Scientist: A tryptophan sits in a loop amid the largely helical binding site of our target, a bacterial HTH iclR-type domain-containing protein.

Target sequence: MKQGERDGKTDYKNESQQNLIKIVKYLAKDVFRPVTPQEIIDALGLSKSKATWTLHNLKLGGWAEQVSTGWRLSPELVKIADSVRSTLKDVMQKYLE

Starting minibinder sequence: SSSSSSLESMMSTLQLAIRVIVRLAKSTRDKDKILDVVAKVVRRNVRDEIEQGILMAFLDMFVEELLSFLNAKDSQ

Folding the sequences together gives this model.
Amino acid sequence: MKQGERDGKTDYKNESQQNLIKIVKYLAKDVFRPVTPQEIIDALGLSKSKATWTLHNLKLGGWAEQVSTGWRLSPELVKIADSVRSTLKDVMQKYLE
Amino acid sequence: SSSSSSLESMMSTLQLAIRVIVRLAKSTRDKDKILDVVAKVVRRNVRDEIEQGILMAFLDMFVEELLSFLNAKDSQ
Repeated sequence: MKQGERDGKTDYKNESQQNLIKIVKYLAKDVFRPVTPQEIIDALGLSKSKATWTLHNLKLGGWAEQVSTGWRLSPELVKIADSVRSTLKDVMQKYLE
Repeated sequence: SSSSSSLESMMSTLQLAIRVIVRLAKSTRDKDKILDVVAKVVRRNVRDEIEQGILMAFLDMFVEELLSFLNAKDSQ
């Protein structure tokens, strides 16, 4: 990874991965509403190039899709989001037992 | 598809990580400590960086919601 790590202070964080995490979390808030790159930029404080690059990479992997009104998670990730929400509900209920 | 195992692997890893989260949440409410352990689980089971990031996004959301629930319960 890092031969020039003498400047690197964050072996534990990859900025690209953190930006991807932020965007996926944002899109997952409402999986059916497409969002524009500008909304992502404004909400997350990302540069236009970082937001666009991240969305492009998600699209190339099949995890996001661009529609006429913006970007949203692909149907495959909607299934994951639903599974997480369902599992969270089950875990919280079982905690009361 | 030939990469159908990718989604299955992501789902399997998600379920494993959730079990780890639930166990850790019994002993700590420190989100960063939980996510550090979870990140190791994800990296061990999923090699693709984009897939790792997707899993960490959902696991981050899961931990946040679970800890909010537990902290609210502790206050009542």

Colleague: That is target W63, near a hydrophobic stretch running from L77 to L96. The 76-residue binder meets the site with helices 1 and 3. All structures and binding effects here are computed, not measured.

Scientist: What does K73→V do? Binder K73, in helix 3, rests against target L96.

Colleague: The design ranks far higher and becomes the parent sequence. V73 lies against target Y95, which binder F69 now reaches too. A compact nonpolar side chain probably suits this hydrophobic patch better than a flexible, charged one.

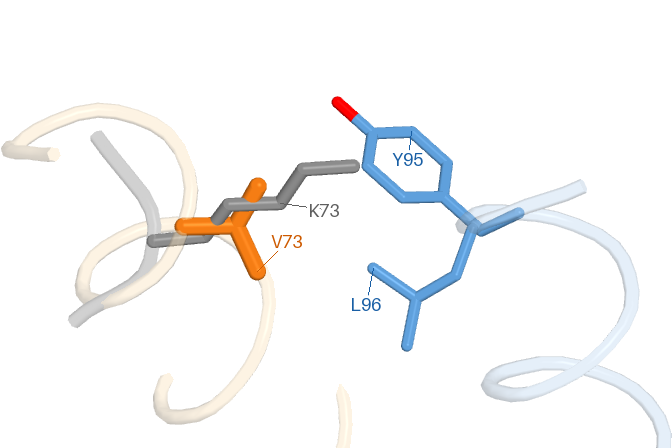
K73→V beside target Y95 and L96, with the old side chain gray, the new one orange and target residues blue. In every panel, a dashed line is a polar contact in that particular model; a bond that most other predictions lack is treated as absent in the text.

Scientist: How about S3→K, S6→W, M11→F and R29→M? In helix 1, S6 contacts target W63, M11 meets I80 and S83, and S3 grazes G61, W63 and E76. Loop residue R29 brushes Y95.

Colleague: Predicted affinity decreases sharply. W6 adds target E76 and F11 adds K79, while K3 and M29 make no lasting contact. The aromatics may be too bulky, but no change is isolated.

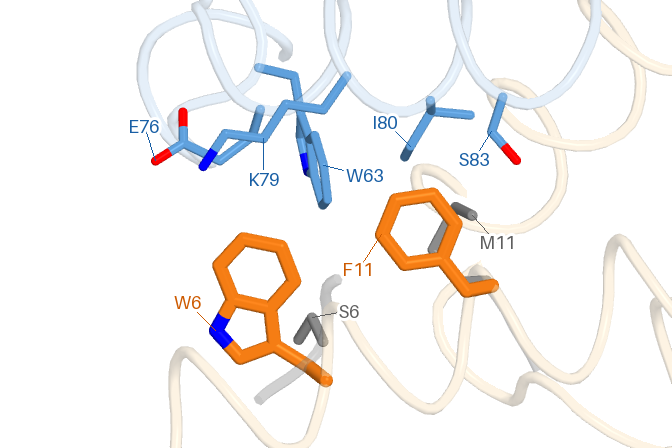
M11→F and S6→W near target W63, E76, K79, I80 and S83.

Scientist: And L7→I, L14→Y, E65→D and F69→V? L7 touches target E76 and I80, L14 touches V84, E65 meets L88, and F69 spans M92, Y95 and L96.

Colleague: That ranks lower. I7 trades E76 for W63, Y14 keeps V84, and D65 hardly reaches L88. V69 retains only M92, and binder V73 loses Y95, so shorter side chains may leave this patch underfilled.

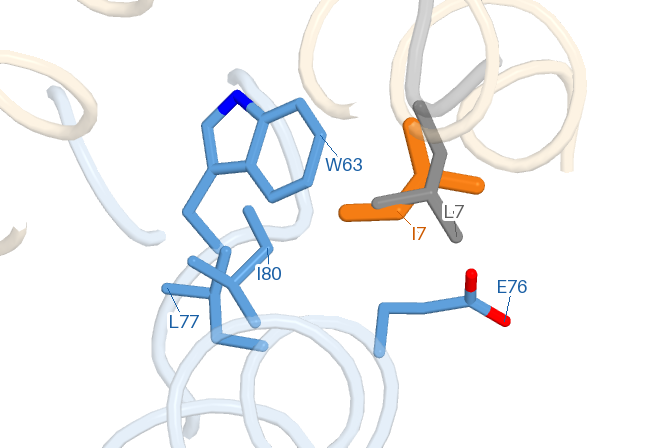
L7→I near target W63, E76 and I80.

Scientist: What about L14→T, R43→A, F62→R and L66→P? L14 meets target V84, and F62 covers V84, T87 and L88. R43 skims Y12, and L66 skims L88 and V91.

Colleague: The set is computed to be strongly unfavorable, with no reliable binding arrangement. Plausibly, arginine brings charge into a hydrophobic patch while proline disrupts helix 3.

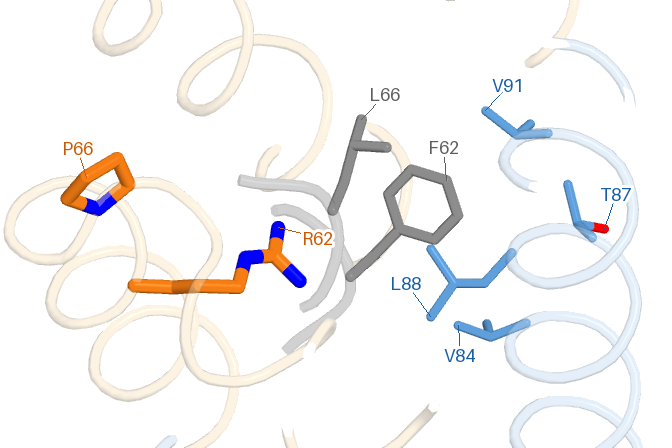
F62→R and L66→P overlaid beside target V84, T87, L88 and V91.

Scientist: Take D60→F, E65→K and D74→E. D60 forms a salt bridge with target K25, E65 touches L88, and D74 grazes Y95.

Colleague: This ranks far lower, and the binder's placement is uncertain. Phenylalanine cannot form that salt bridge, which may contribute.

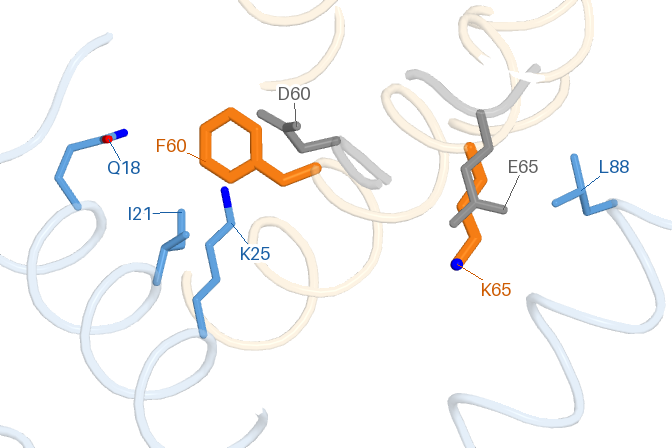
E65→K and D60→F near target I21, K25 and L88.

Scientist: What of S6→R, L7→V and E49→G? S6 touches target W63, L7 meets E76 and I80, and E49's backbone hydrogen-bonds to Q17.

Colleague: Together they are predicted to be highly deleterious. No dependable complex emerges, so contacts offer no explanation.

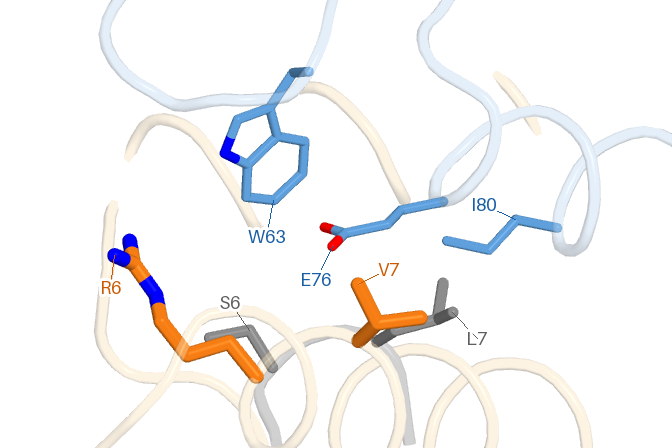
L7→V and S6→R near target W63, E76 and I80.

Scientist: Suppose S6→R and E49→G come with L66→Y instead, where leucine only skims target L88 and V91?

Colleague: Predicted affinity increases, and this becomes the parent sequence. R6 lies against target W63, hydrogen-bonds to G61's backbone and forms a salt bridge with E76. G49 keeps the Q17 bond, which needs no side chain. Y66 covers L88, V91 and M92, apparently filling space leucine leaves open. Binder S3 and Q15 gain hydrogen bonds to target E76 and T87. No single change can claim the credit.

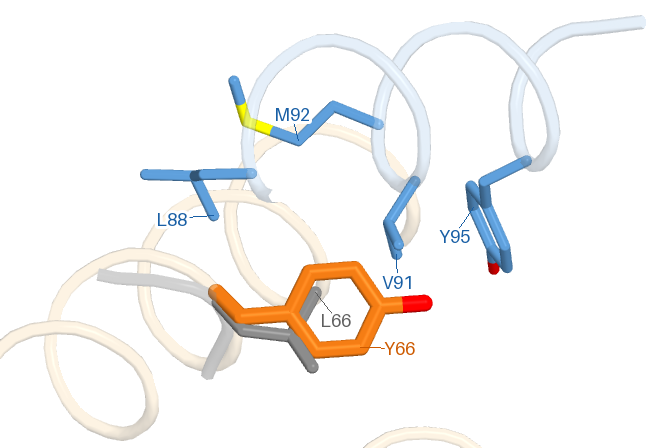
L66→Y beside target L88, V91 and M92.

Scientist: How do S9→R, I50→V and I54→V fare? S9 has no regular partner. In helix 3, I50 meets target N57, and I54 nestles among L58, W63 and L77.

Colleague: They rank much lower, with no trustworthy placement. Each valine is a carbon shorter, perhaps loosening the fit around W63.

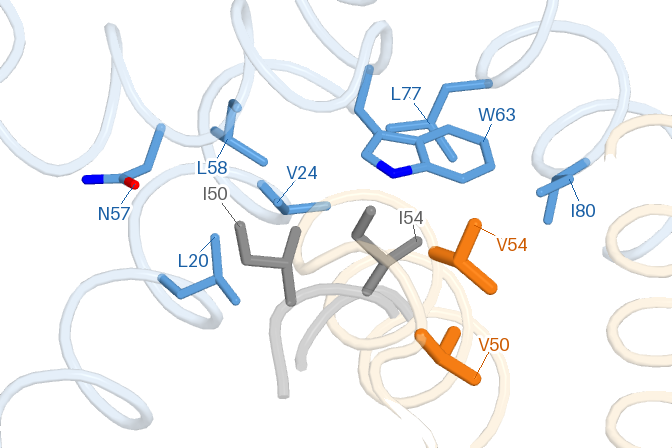
I54→V and I50→V overlaid near target N57, L58, W63 and L77.

Scientist: Consider R6→S, M10→L, M11→E and Y66→F. R6 and Y66 have the contacts just described, M10 touches target W63 and I80, and M11 touches I80 and S83.

Colleague: Predicted affinity decreases steeply. The binder shifts, positions 6, 10 and 11 disengage, and F66 keeps only L88. Losing the salt bridge and putting charge beside I80 could both matter.

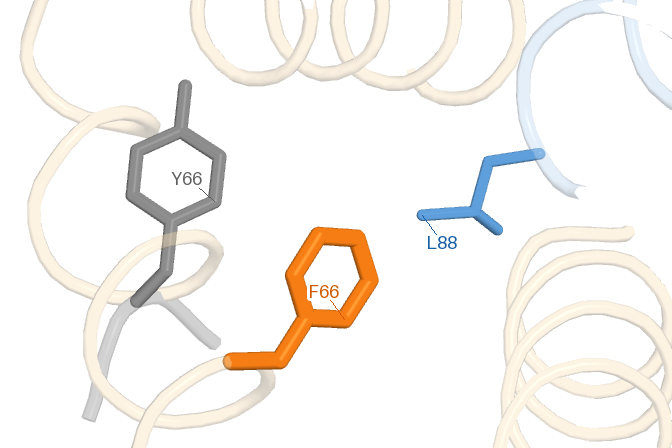
Y66→F beside target L88, with the old binder overlaid on the new arrangement.

Scientist: And R43→E alone? R43, in helix 2, has no persistent target contact.

Colleague: It ranks far lower, and the complex becomes uncertain. Interface contacts do not explain why.

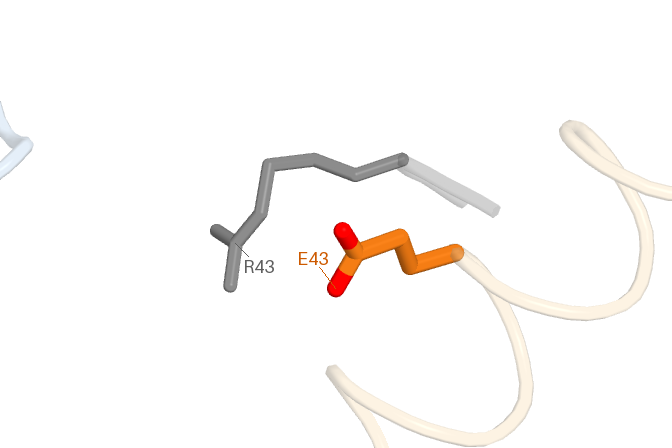
R43→E overlaid on the parent's arrangement, with no target residue nearby.

Scientist: What about E65→Q, where glutamate rests on target L88?

Colleague: It is predicted to be neutral, and the parent sequence stays. Q65 still meets L88, suggesting that this contact depends on reach more than on negative charge.

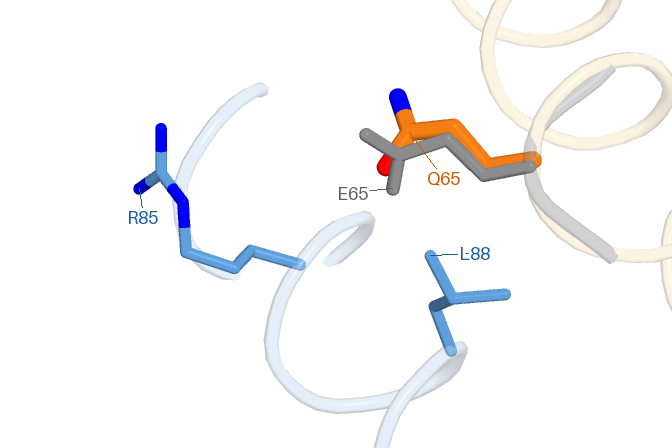
E65→Q near target R85 and L88.

Scientist: Now R6→T, D30→N, D36→K and M61→Q? R6 engages target G61, W63 and E76, and M61 lies against K25 and A28. D30 has no steady partner, and D36 brushes the target's own R6.

Colleague: The combination is computed to be very unfavorable. T6 keeps only W63, Q61 hardly reaches K25, and N30 and K36 make no lasting contact. The lost salt bridge and methionine packing are plausible causes.

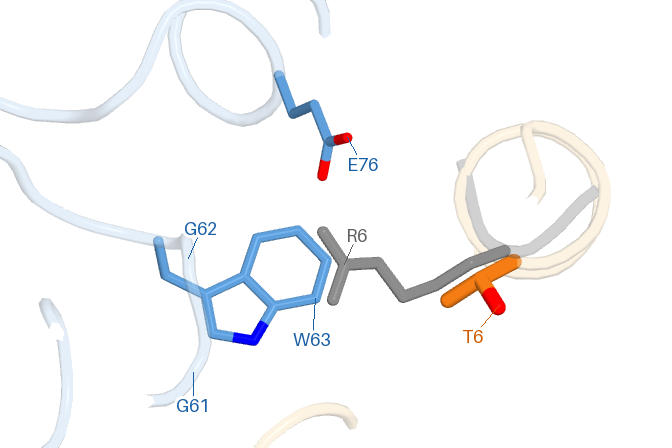
R6→T near target G61, W63 and E76.

Scientist: And R6→I, M10→L, I50→A and F69→V? Besides R6's contacts, these touch target W63 and I80 through M10, N57 through I50, and M92, Y95 and L96 through F69.

Colleague: The design ranks far lower and has no reliable placement. Trimming side chains at both ends of the interface may remove too much.

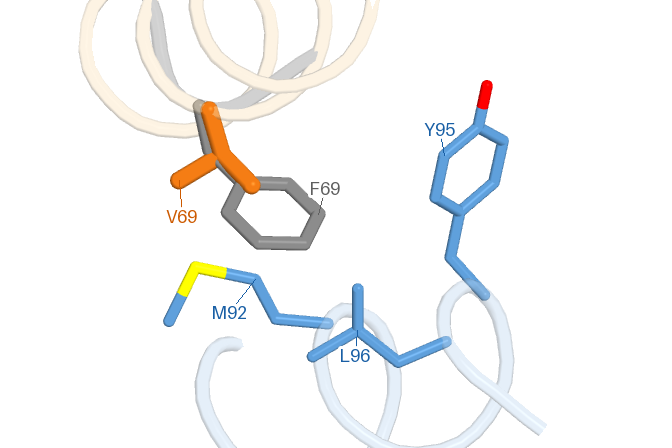
F69→V overlaid beside target M92, Y95 and L96.

Scientist: What about S3→G, R6→Q and F69→L? S3 and R6 both bond to target E76, and F69 covers that same patch.

Colleague: There is a large decrease in predicted affinity. G3 only grazes E76, Q6 disengages, and L69 meets L88 and M92 but loses Y95 and L96. Again, both ends seem to loosen.

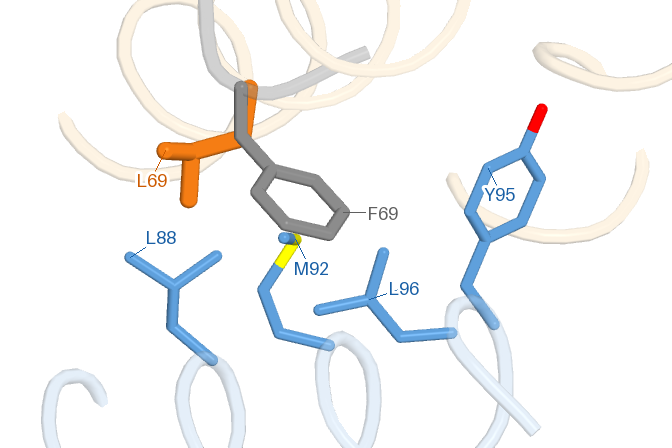
F69→L near target L88, M92, Y95 and L96.

Scientist: How does F69→Y fare alone, against target M92, Y95 and L96?

Colleague: It is predicted to be strongly deleterious, leaving the placement unresolved. Only a hydroxyl is added, so the patch may lack room or a hydrogen-bond partner for it.

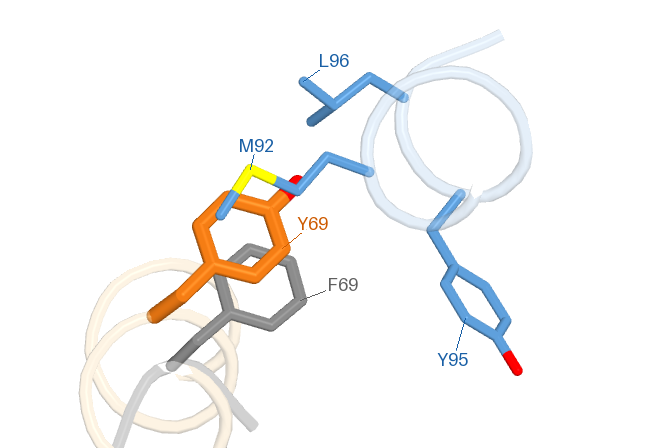
F69→Y beside target M92, Y95 and L96.

Scientist: And L70→V, where leucine leans on target Y95?

Colleague: That ranks much lower, without a dependable complex. Valine is shorter and less suited to helices, and either could matter.

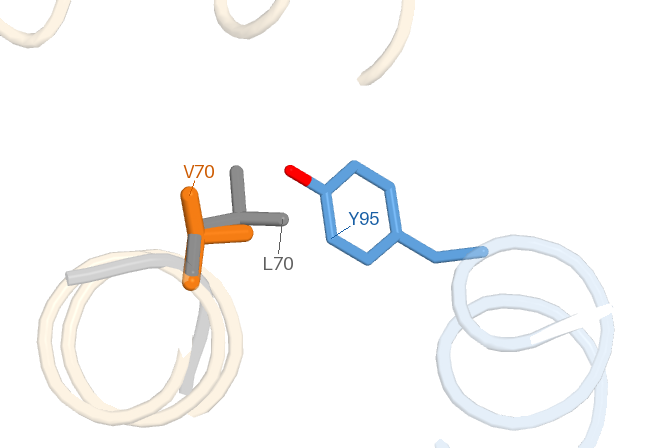
L70→V overlaid beside target Y95.

Scientist: What about L7→V, R43→E, R47→K and F58→L? L7 now touches target I80, and F58 sits among V24, L77, I80, A81 and V84. Neither arginine has a steady target contact.

Colleague: Predicted affinity increases, making this the parent sequence. V7 meets E76 and I80, L58 keeps just A81 and V84, and E43 and K47 stay off the target. Binder M10 loses I80, and Q15 loses its T87 bond. These contacts do not explain the gain. R43→E alone and L7→V in another combination rank far lower, so their effects apparently depend on context.

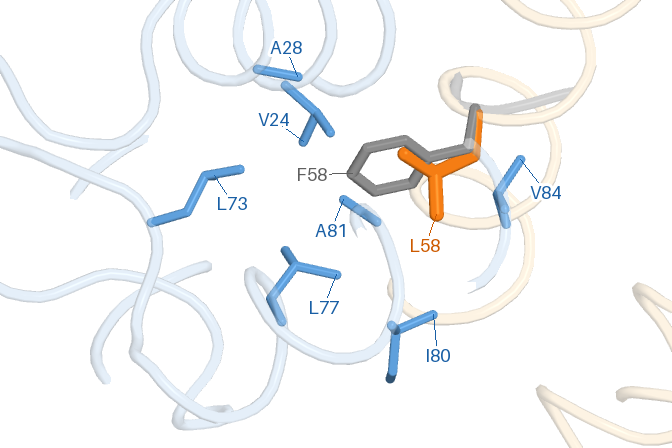
F58→L among target V24, L77, I80, A81 and V84.

Scientist: Which design is best overall?

Colleague: That one, which ranks far higher than the start. It carries S6→R, L7→V, R43→E, R47→K, E49→G, F58→L, L66→Y and K73→V.

Final sequence: SSSSSRVESMMSTLQLAIRVIVRLAKSTRDKDKILDVVAKVVERNVKDGIEQGILMALLDMFVEEYLSFLNAVDSQ

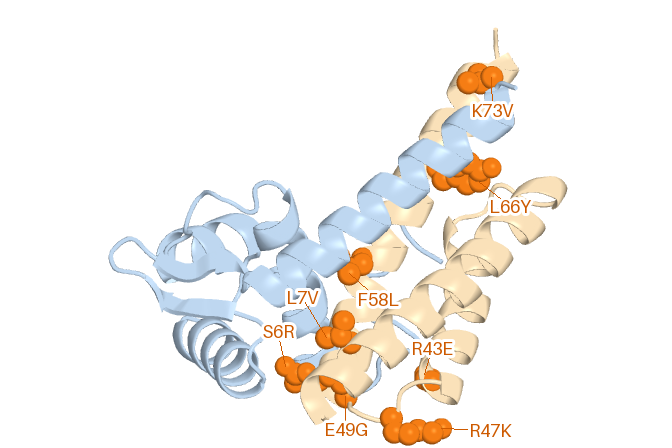
The final complex, with the target pale blue, the binder pale orange and changed side chains as orange spheres.

Scientist: So what does this target want from a binder?

Colleague: The predictions favor a hydrophobic face on helix 3. Single changes give the clearest evidence: binder F69, L70 and a small nonpolar V73 against the target's M92, Y95 and L96 patch. Evidence from combined changes supports binder I54 beside target W63, F62 and Y66 around L88, and a nonpolar residue at 58. Helix 1 adds M10 and M11 against target W63 and I80.

At the edges, the predictions favor complementary charges, with binder R6 facing target E76 and binder D60 facing target K25. Position 65 accepts glutamate or glutamine. They disfavor tyrosine at 69 and valine at 70 and, less certainly, shorter side chains at 50, 54 and 69, charge in the hydrophobic face, and proline within helix 3.